# Nanobody variants against an Acetobacter periplasmic heavy metal sensor

The nanobody covers a mixed surface on its target, a periplasmic heavy metal sensor from Acetobacter. The site combines a loop rich in proline and glycine with helices that carry both hydrophobic and charged side chains.

Target sequence: MSRSSFLIAAMTVGALAVGQAHAQPPMGPHGCGHGGLPFLEGVNLTAKQKDSVKKIFKEGHEDMKALHKQEHDLHDQFEAIMLTPGKVDQAKLDALVTEQNALDAKENAAREATAVKVHDILTAEQISAAKDRHDRIRALQDQIHAIEHADSKGDE

Starting nanobody: EVQLVESGGGVVQPGRSLRLSCAASGFEIITSVMHWVRQAPGKGLEWIGNIGIYGDTLYNPSLKSLVTISRDDSTNTLYLQMNSLRAEDTAIYYCAREAKSDNYFKPSPGYIDSWGKGTLVTVSS

Backbone model:
Amino acid sequence: MSRSSFLIAAMTVGALAVGQAHAQPPMGPHGCGHGGLPFLEGVNLTAKQKDSVKKIFKEGHEDMKALHKQEHDLHDQFEAIMLTPGKVDQAKLDALVTEQNALDAKENAAREATAVKVHDILTAEQISAAKDRHDRIRALQDQIHAIEHADSKGDE
Amino acid sequence: EVQLVESGGGVVQPGRSLRLSCAASGFEIITSVMHWVRQAPGKGLEWIGNIGIYGDTLYNPSLKSLVTISRDDSTNTLYLQMNSLRAEDTAIYYCAREAKSDNYFKPSPGYIDSWGKGTLVTVSS
């Protein structure tokens, strides 16, 4: 869905940046995995809203940090079992998988809570503008895809 | 539209300090991981460092003692402070935005989706 956005931005930057648009900077590990909030693209936040968003992000980060530590501990336990000689204790591995699934659910709930909290501090006008921007971009992307596939007959 | 405009470049003498600015528009920088990258003449891109959405910074170890990244959320501006400049710091300096996930449940993909035009810094006596 958002693949076209990256291509458009890369093509524009590449032309201006002398053909280095696709070069990846030499990066260390990125921070822990908050999902993006795509509905915020193009939204102008008031100073009060910026403060609120920063607080919401900080709270979500602390929640995710604790979950990631538990996940790391679970992965260590799984690895310890897999590196032990002899037959694998299947019941122990199944229990760890169950715990991992529960952690995944908590992570998804935390991401949902962060997204809902940020959404709910925006005004109806801000959300409507974000939707209008999204819909216009989507329509342009659909037109580009249709032109690119005109000779290939009937993709959906 | 996402735009990144660097400024503050120019000719400086060795040993001096310089502060570069990057004005962002079309998005709030508090929602994105922001980077500084440079390219010396005839060389590839060199990553300088980043600032995350929590305000935490990470630097290229070879530059860590010489640079500081900060931002001003109220003016939507990213900064690069460079100290004790050397001739080898002559480069075009770019600010860049890390791509965001389009999935509410997945982390950022980790590549750059927007670049500024760059600002030239020449360190020369």

All structures and binding effects here are computed predictions, not measurements. Numbering runs sequentially along each chain and follows no antibody scheme.

In the starting model, CDR1 lies against target Leu40, Leu45 and Lys50, and CDR2 against target Phe57. CDR3 reaches target Pro38, Glu41 and Arg111, while the framework covers target Met27. Each step mutates the incumbent, meaning the best design so far.

## 1. I53T

As long as I53T is included, the binder is predicted to underperform the incumbent. Ile53 in CDR2 rests against target Phe57, whereas the threonine variant cannot be placed reliably. A smaller, polar side chain probably makes a poorer partner for the aromatic ring.

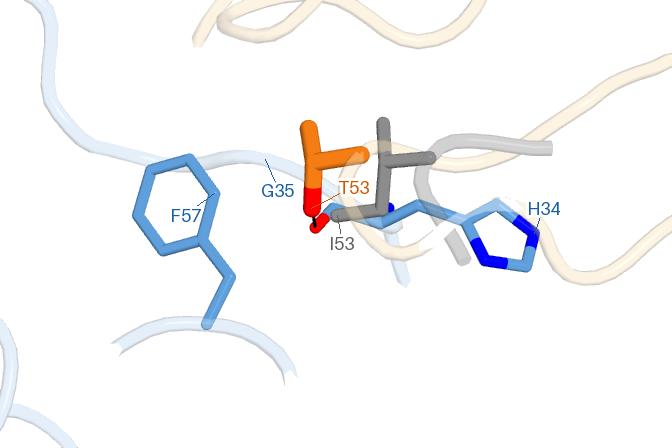
I53T is shown with target His34, Gly35 and Phe57, with the old side chain gray, the new one orange and target residues blue. These views use one predicted model apiece and draw its polar contacts as dashes; only those that persist from model to model count as bonds in the text.

## 2. Y54T

If Y54T is made, the binder is expected to bind the target worse. Tyr54 in CDR2 lies against target His34, Phe57 and His61. Threonine may lose that broad contact without offering anything in return, though the variant's modelled position is too uncertain to confirm this.

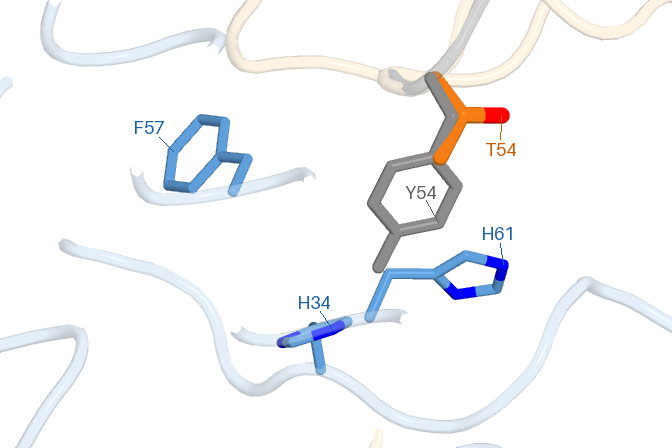
Y54T is laid onto the earlier design's pose, beside target His34, Phe57 and His61.

## 3. G110E

If the binder is edited by G110E, it is predicted to bind less strongly. Gly110 in CDR3 has no stable contact with the target, and the variant has no dependable pose, so contacts do not explain the loss. The loop may need glycine's backbone freedom.

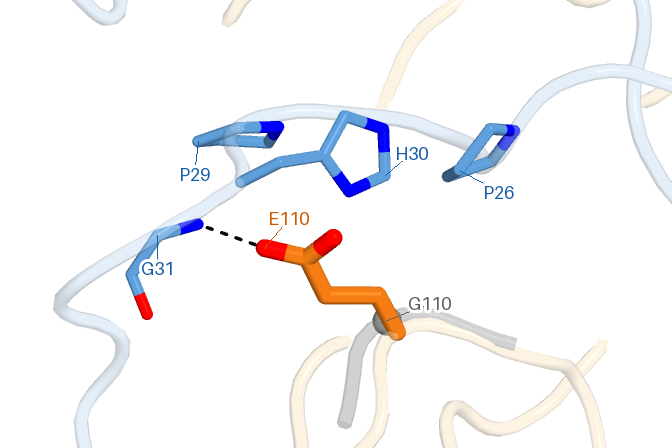
G110E is shown with target Pro26, Pro29, His30 and Gly31.

## 4. N103R

With N103R included, the binder is expected to fall behind the incumbent. Asn103 in CDR3 only grazes target Gly35, and the arginine variant finds no clear placement. A long, charged side chain may be hard to accommodate here.

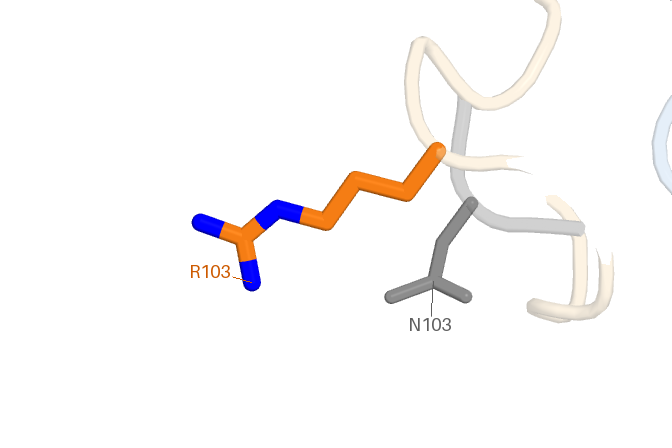
N103R is shown with no target residue close enough to draw.

## 5. Y54P and P107D

If Y54P and P107D are made together, the binder is predicted to bind better. In CDR2, Pro54 keeps the contact with target Phe57 and exchanges His34 and His61 for Lys58. In CDR3, Pro107 only brushes target His34 and Gly35, but Asp107 sits against target Gly33, hydrogen-bonds to His68 and forms a salt bridge with Arg111.

The pose shifts, bringing binder Arg71 near the similarly charged target Lys54. The new polar contacts plausibly outweigh that repulsion, but this step cannot apportion credit between the mutations. Both are carried forward.

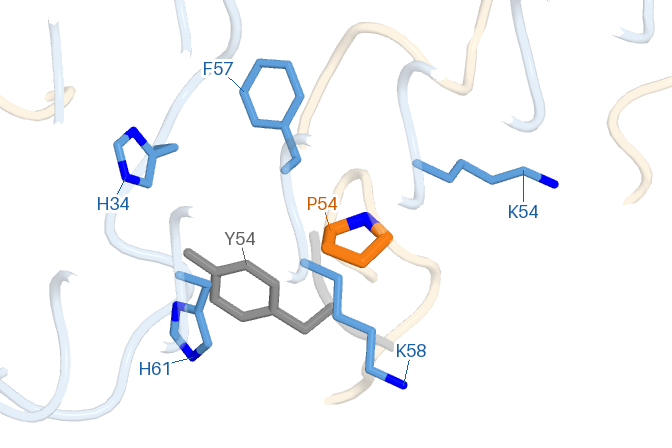
Y54P is shown with target His34, Lys54, Phe57, Lys58 and His61.

## 6. E28Y and S108N

If the binder takes E28Y and S108N, it is expected to bind far less strongly. Glu28 in CDR1 hydrogen-bonds to the backbone of target Leu45 and pairs with target Lys50, while Ser108 in CDR3 skims target His34 and Gly35. The variant has no trustworthy pose. Losing the salt bridge is a plausible cause, although either mutation could contribute.

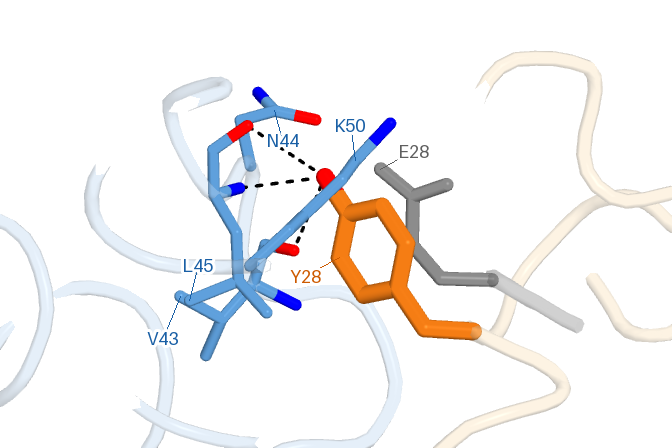
E28Y is shown with target Val43, Asn44, Leu45 and Lys50.

## 7. P109D

As long as P109D is included, the binder is predicted to track the incumbent closely. Pro109 in CDR3 hardly reaches target Met27, and aspartate makes no lasting contact, so little seems to be lost or gained. The incumbent keeps proline.

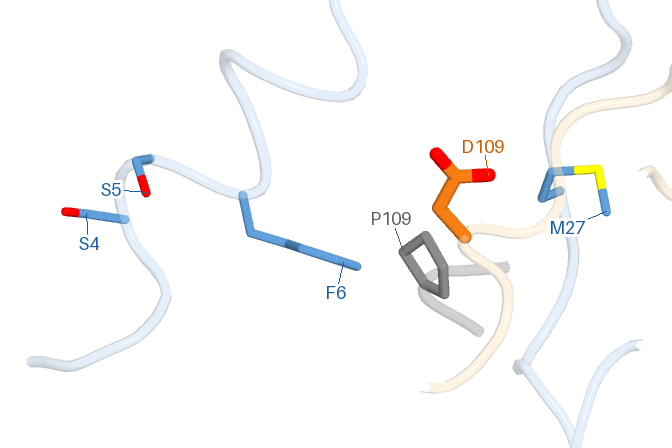
P109D is shown with target Ser4, Ser5, Phe6 and Met27.

## 8. D107G

If D107G is made, computed binding is far worse. Glycine removes the carboxylate that engages target His68 and Arg111, and the variant cannot be positioned with confidence. This suggests that binder Asp107 is an anchor, although added loop flexibility may also hurt.

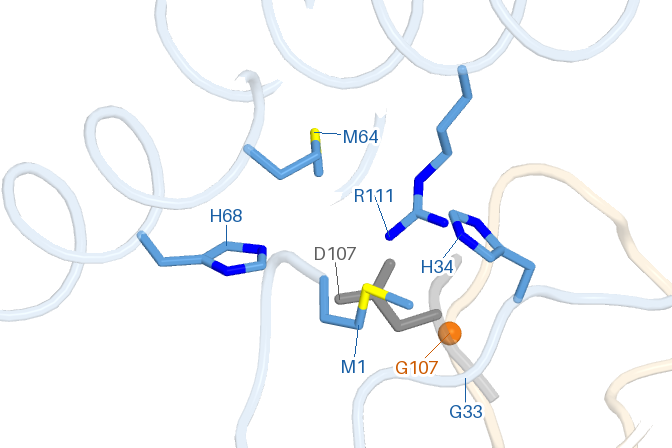
D107G is shown with target Gly33, His34, Met64, His68 and Arg111.

## 9. S101G

If the binder is edited by S101G, it is predicted to bind much less strongly. Ser101 has only a glancing contact with target Pro38, and the variant's placement is unresolved. That contact does not explain so large a loss; serine may instead help hold CDR3 in shape.

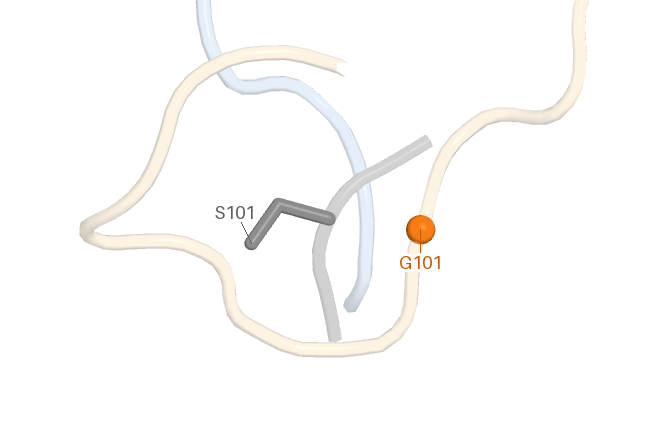
S101G is shown with no target residue near enough to draw.

## 10. S108T

With S108T included, the binder is expected to underperform the incumbent. Binder Ser108 lightly touches target His34 and Gly35, and the threonine variant yields no reliable pose. Room for a larger side chain may be limited, which would also fit the asparagine in step 6.

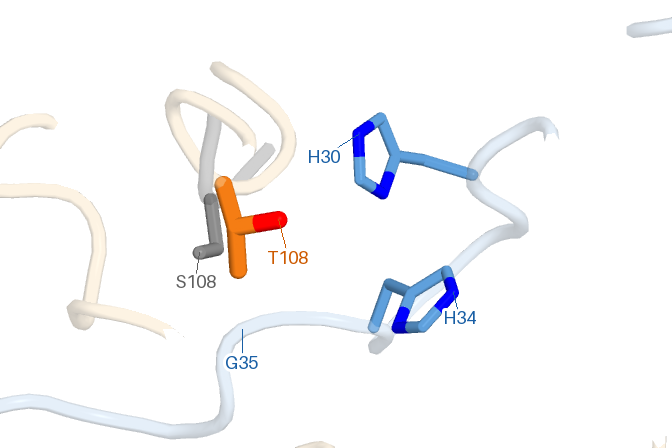
S108T is shown with target His30, His34 and Gly35.

## 11. Y111R

If Y111R is made, the binder is predicted to bind far better. Tyr111 in CDR3 scarcely meets target Gln24, and the arginine replacing it has no steady partner on the target.

The pose shifts, however. Binder Lys100 gains packing against target Leu40 and Glu41, and binder Ser101 forms a backbone-to-backbone hydrogen bond with target Gly36. Binder Phe105 and Ile112 lose their respective contacts with target Asn108 and Pro25. The benefit therefore appears indirect, perhaps through a better seating of CDR3. Y111R joins the incumbent.

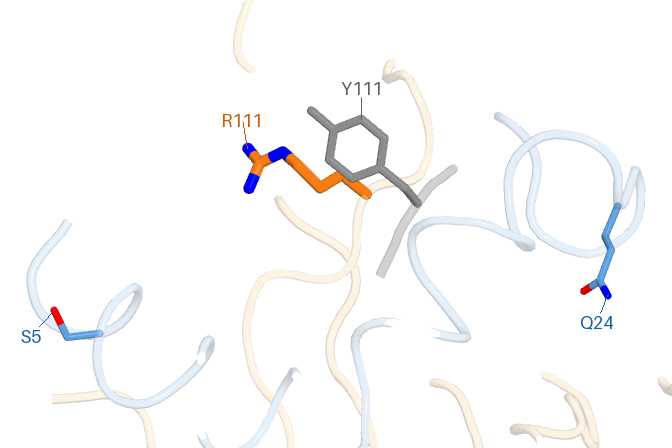
Y111R is shown with target Ser5 and Gln24.

## 12. G52D

If the binder takes G52D, it is expected to bind more strongly. Gly52 in CDR2 has no persistent target contact, and Asp52 only just reaches target His61. As the pose adjusts, binder Asp56 gains a salt bridge with target Lys58, while binder Tyr104 leaves target Leu37. The new charge pair may matter more than anything Asp52 touches itself. G52D is carried forward.

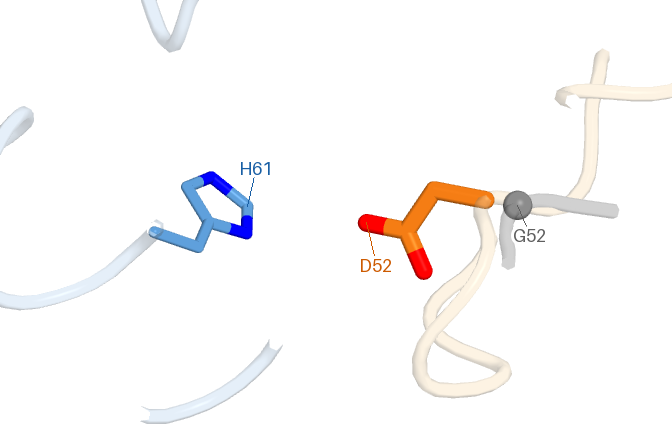
G52D is shown with target His61.

## 13. K106R

As long as K106R is included, predicted binding stays close to the incumbent's. Lysine and arginine at this CDR3 position both make marginal contact with target Arg111. The pose moves, but the swap preserves the charge, which probably accounts for the similar result. Lysine stays.

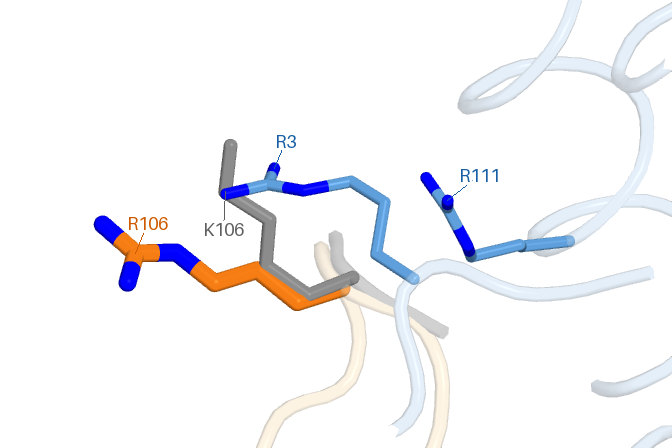
K106R is shown with target Arg3 and Arg111.

## 14. I53A

If I53A is made, the binder is predicted to bind far worse. Alanine still touches target Phe57, as isoleucine does, but the pose changes and binder Lys100 loses its packing on target Pro38 and Leu40.

Binder Ile30 and Asp73 gain contact with target Lys54, binder Asp56 hydrogen-bonds to target His61, and binder Arg71 moves away from target Lys54, yet these changes evidently do not compensate. Together with step 1, this suggests that hydrophobic bulk at position 53 helps seat the whole binder. Isoleucine stays.

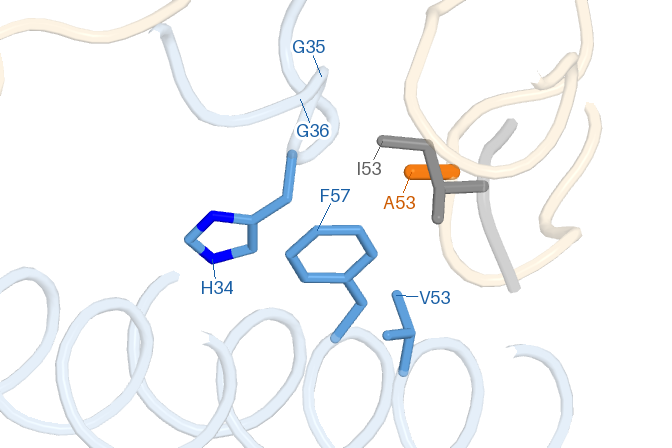
I53A is shown with target His34, Gly35, Gly36, Val53 and Phe57.

## 15. G26R

If the binder is edited by G26R, it is expected to bind about as strongly. Gly26 in CDR1 brushes target Glu41 and Gly42. Arginine merely grazes that glutamate and forms no salt bridge, perhaps because binder Arg97 and Lys100 already pair with it. The mutation is not kept.

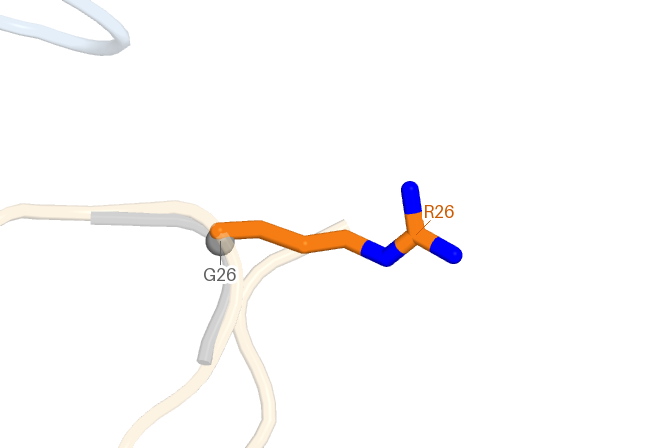
G26R is shown with no target residue within drawing range.

## The resulting design

The best design overall comes from step 12 and carries G52D, Y54P, P107D and Y111R. It is predicted to bind far better than the start, and its interface is modelled with confidence.

Final nanobody: EVQLVESGGGVVQPGRSLRLSCAASGFEIITSVMHWVRQAPGKGLEWIGNIDIPGDTLYNPSLKSLVTISRDDSTNTLYLQMNSLRAEDTAIYYCAREAKSDNYFKDSPGRIDSWGKGTLVTVSS

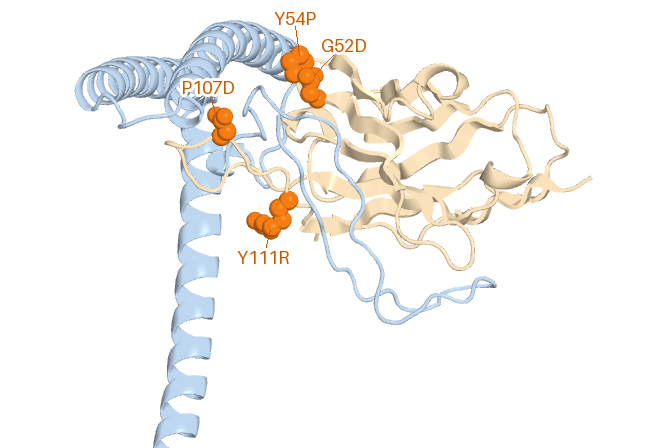
The final complex is shown with the target pale blue, the binder pale orange and side chains that differ from the start as orange spheres.

## What this target wants from a binder

The predictions favor a bulky hydrophobic residue at binder position 53, against target Phe57, and aspartate at 107, facing target His68 and Arg111. They also favor binder Arg111 and Asp52, which seem to act by repositioning other residues. Proline at 54 is supported only in combination with Asp107.

Complementary charges run through the modelled interface. Binder Glu28, Asp73 and Asp56 pair with target Lys50, Lys54 and Lys58 respectively, while binder Arg97 and Lys100 meet target Glu41. None of these binder residues is tested alone.

The predictions argue against shrinking binder Ile53, placing threonine at 54, or putting glycine at 101 or 107. They also disfavor the larger side chains tried at 103, 108 and 110, so a CDR3 residue with little target contact is not necessarily free to change. The mutations tried at 26, 106 and 109 are tolerated but bring no clear predicted gain.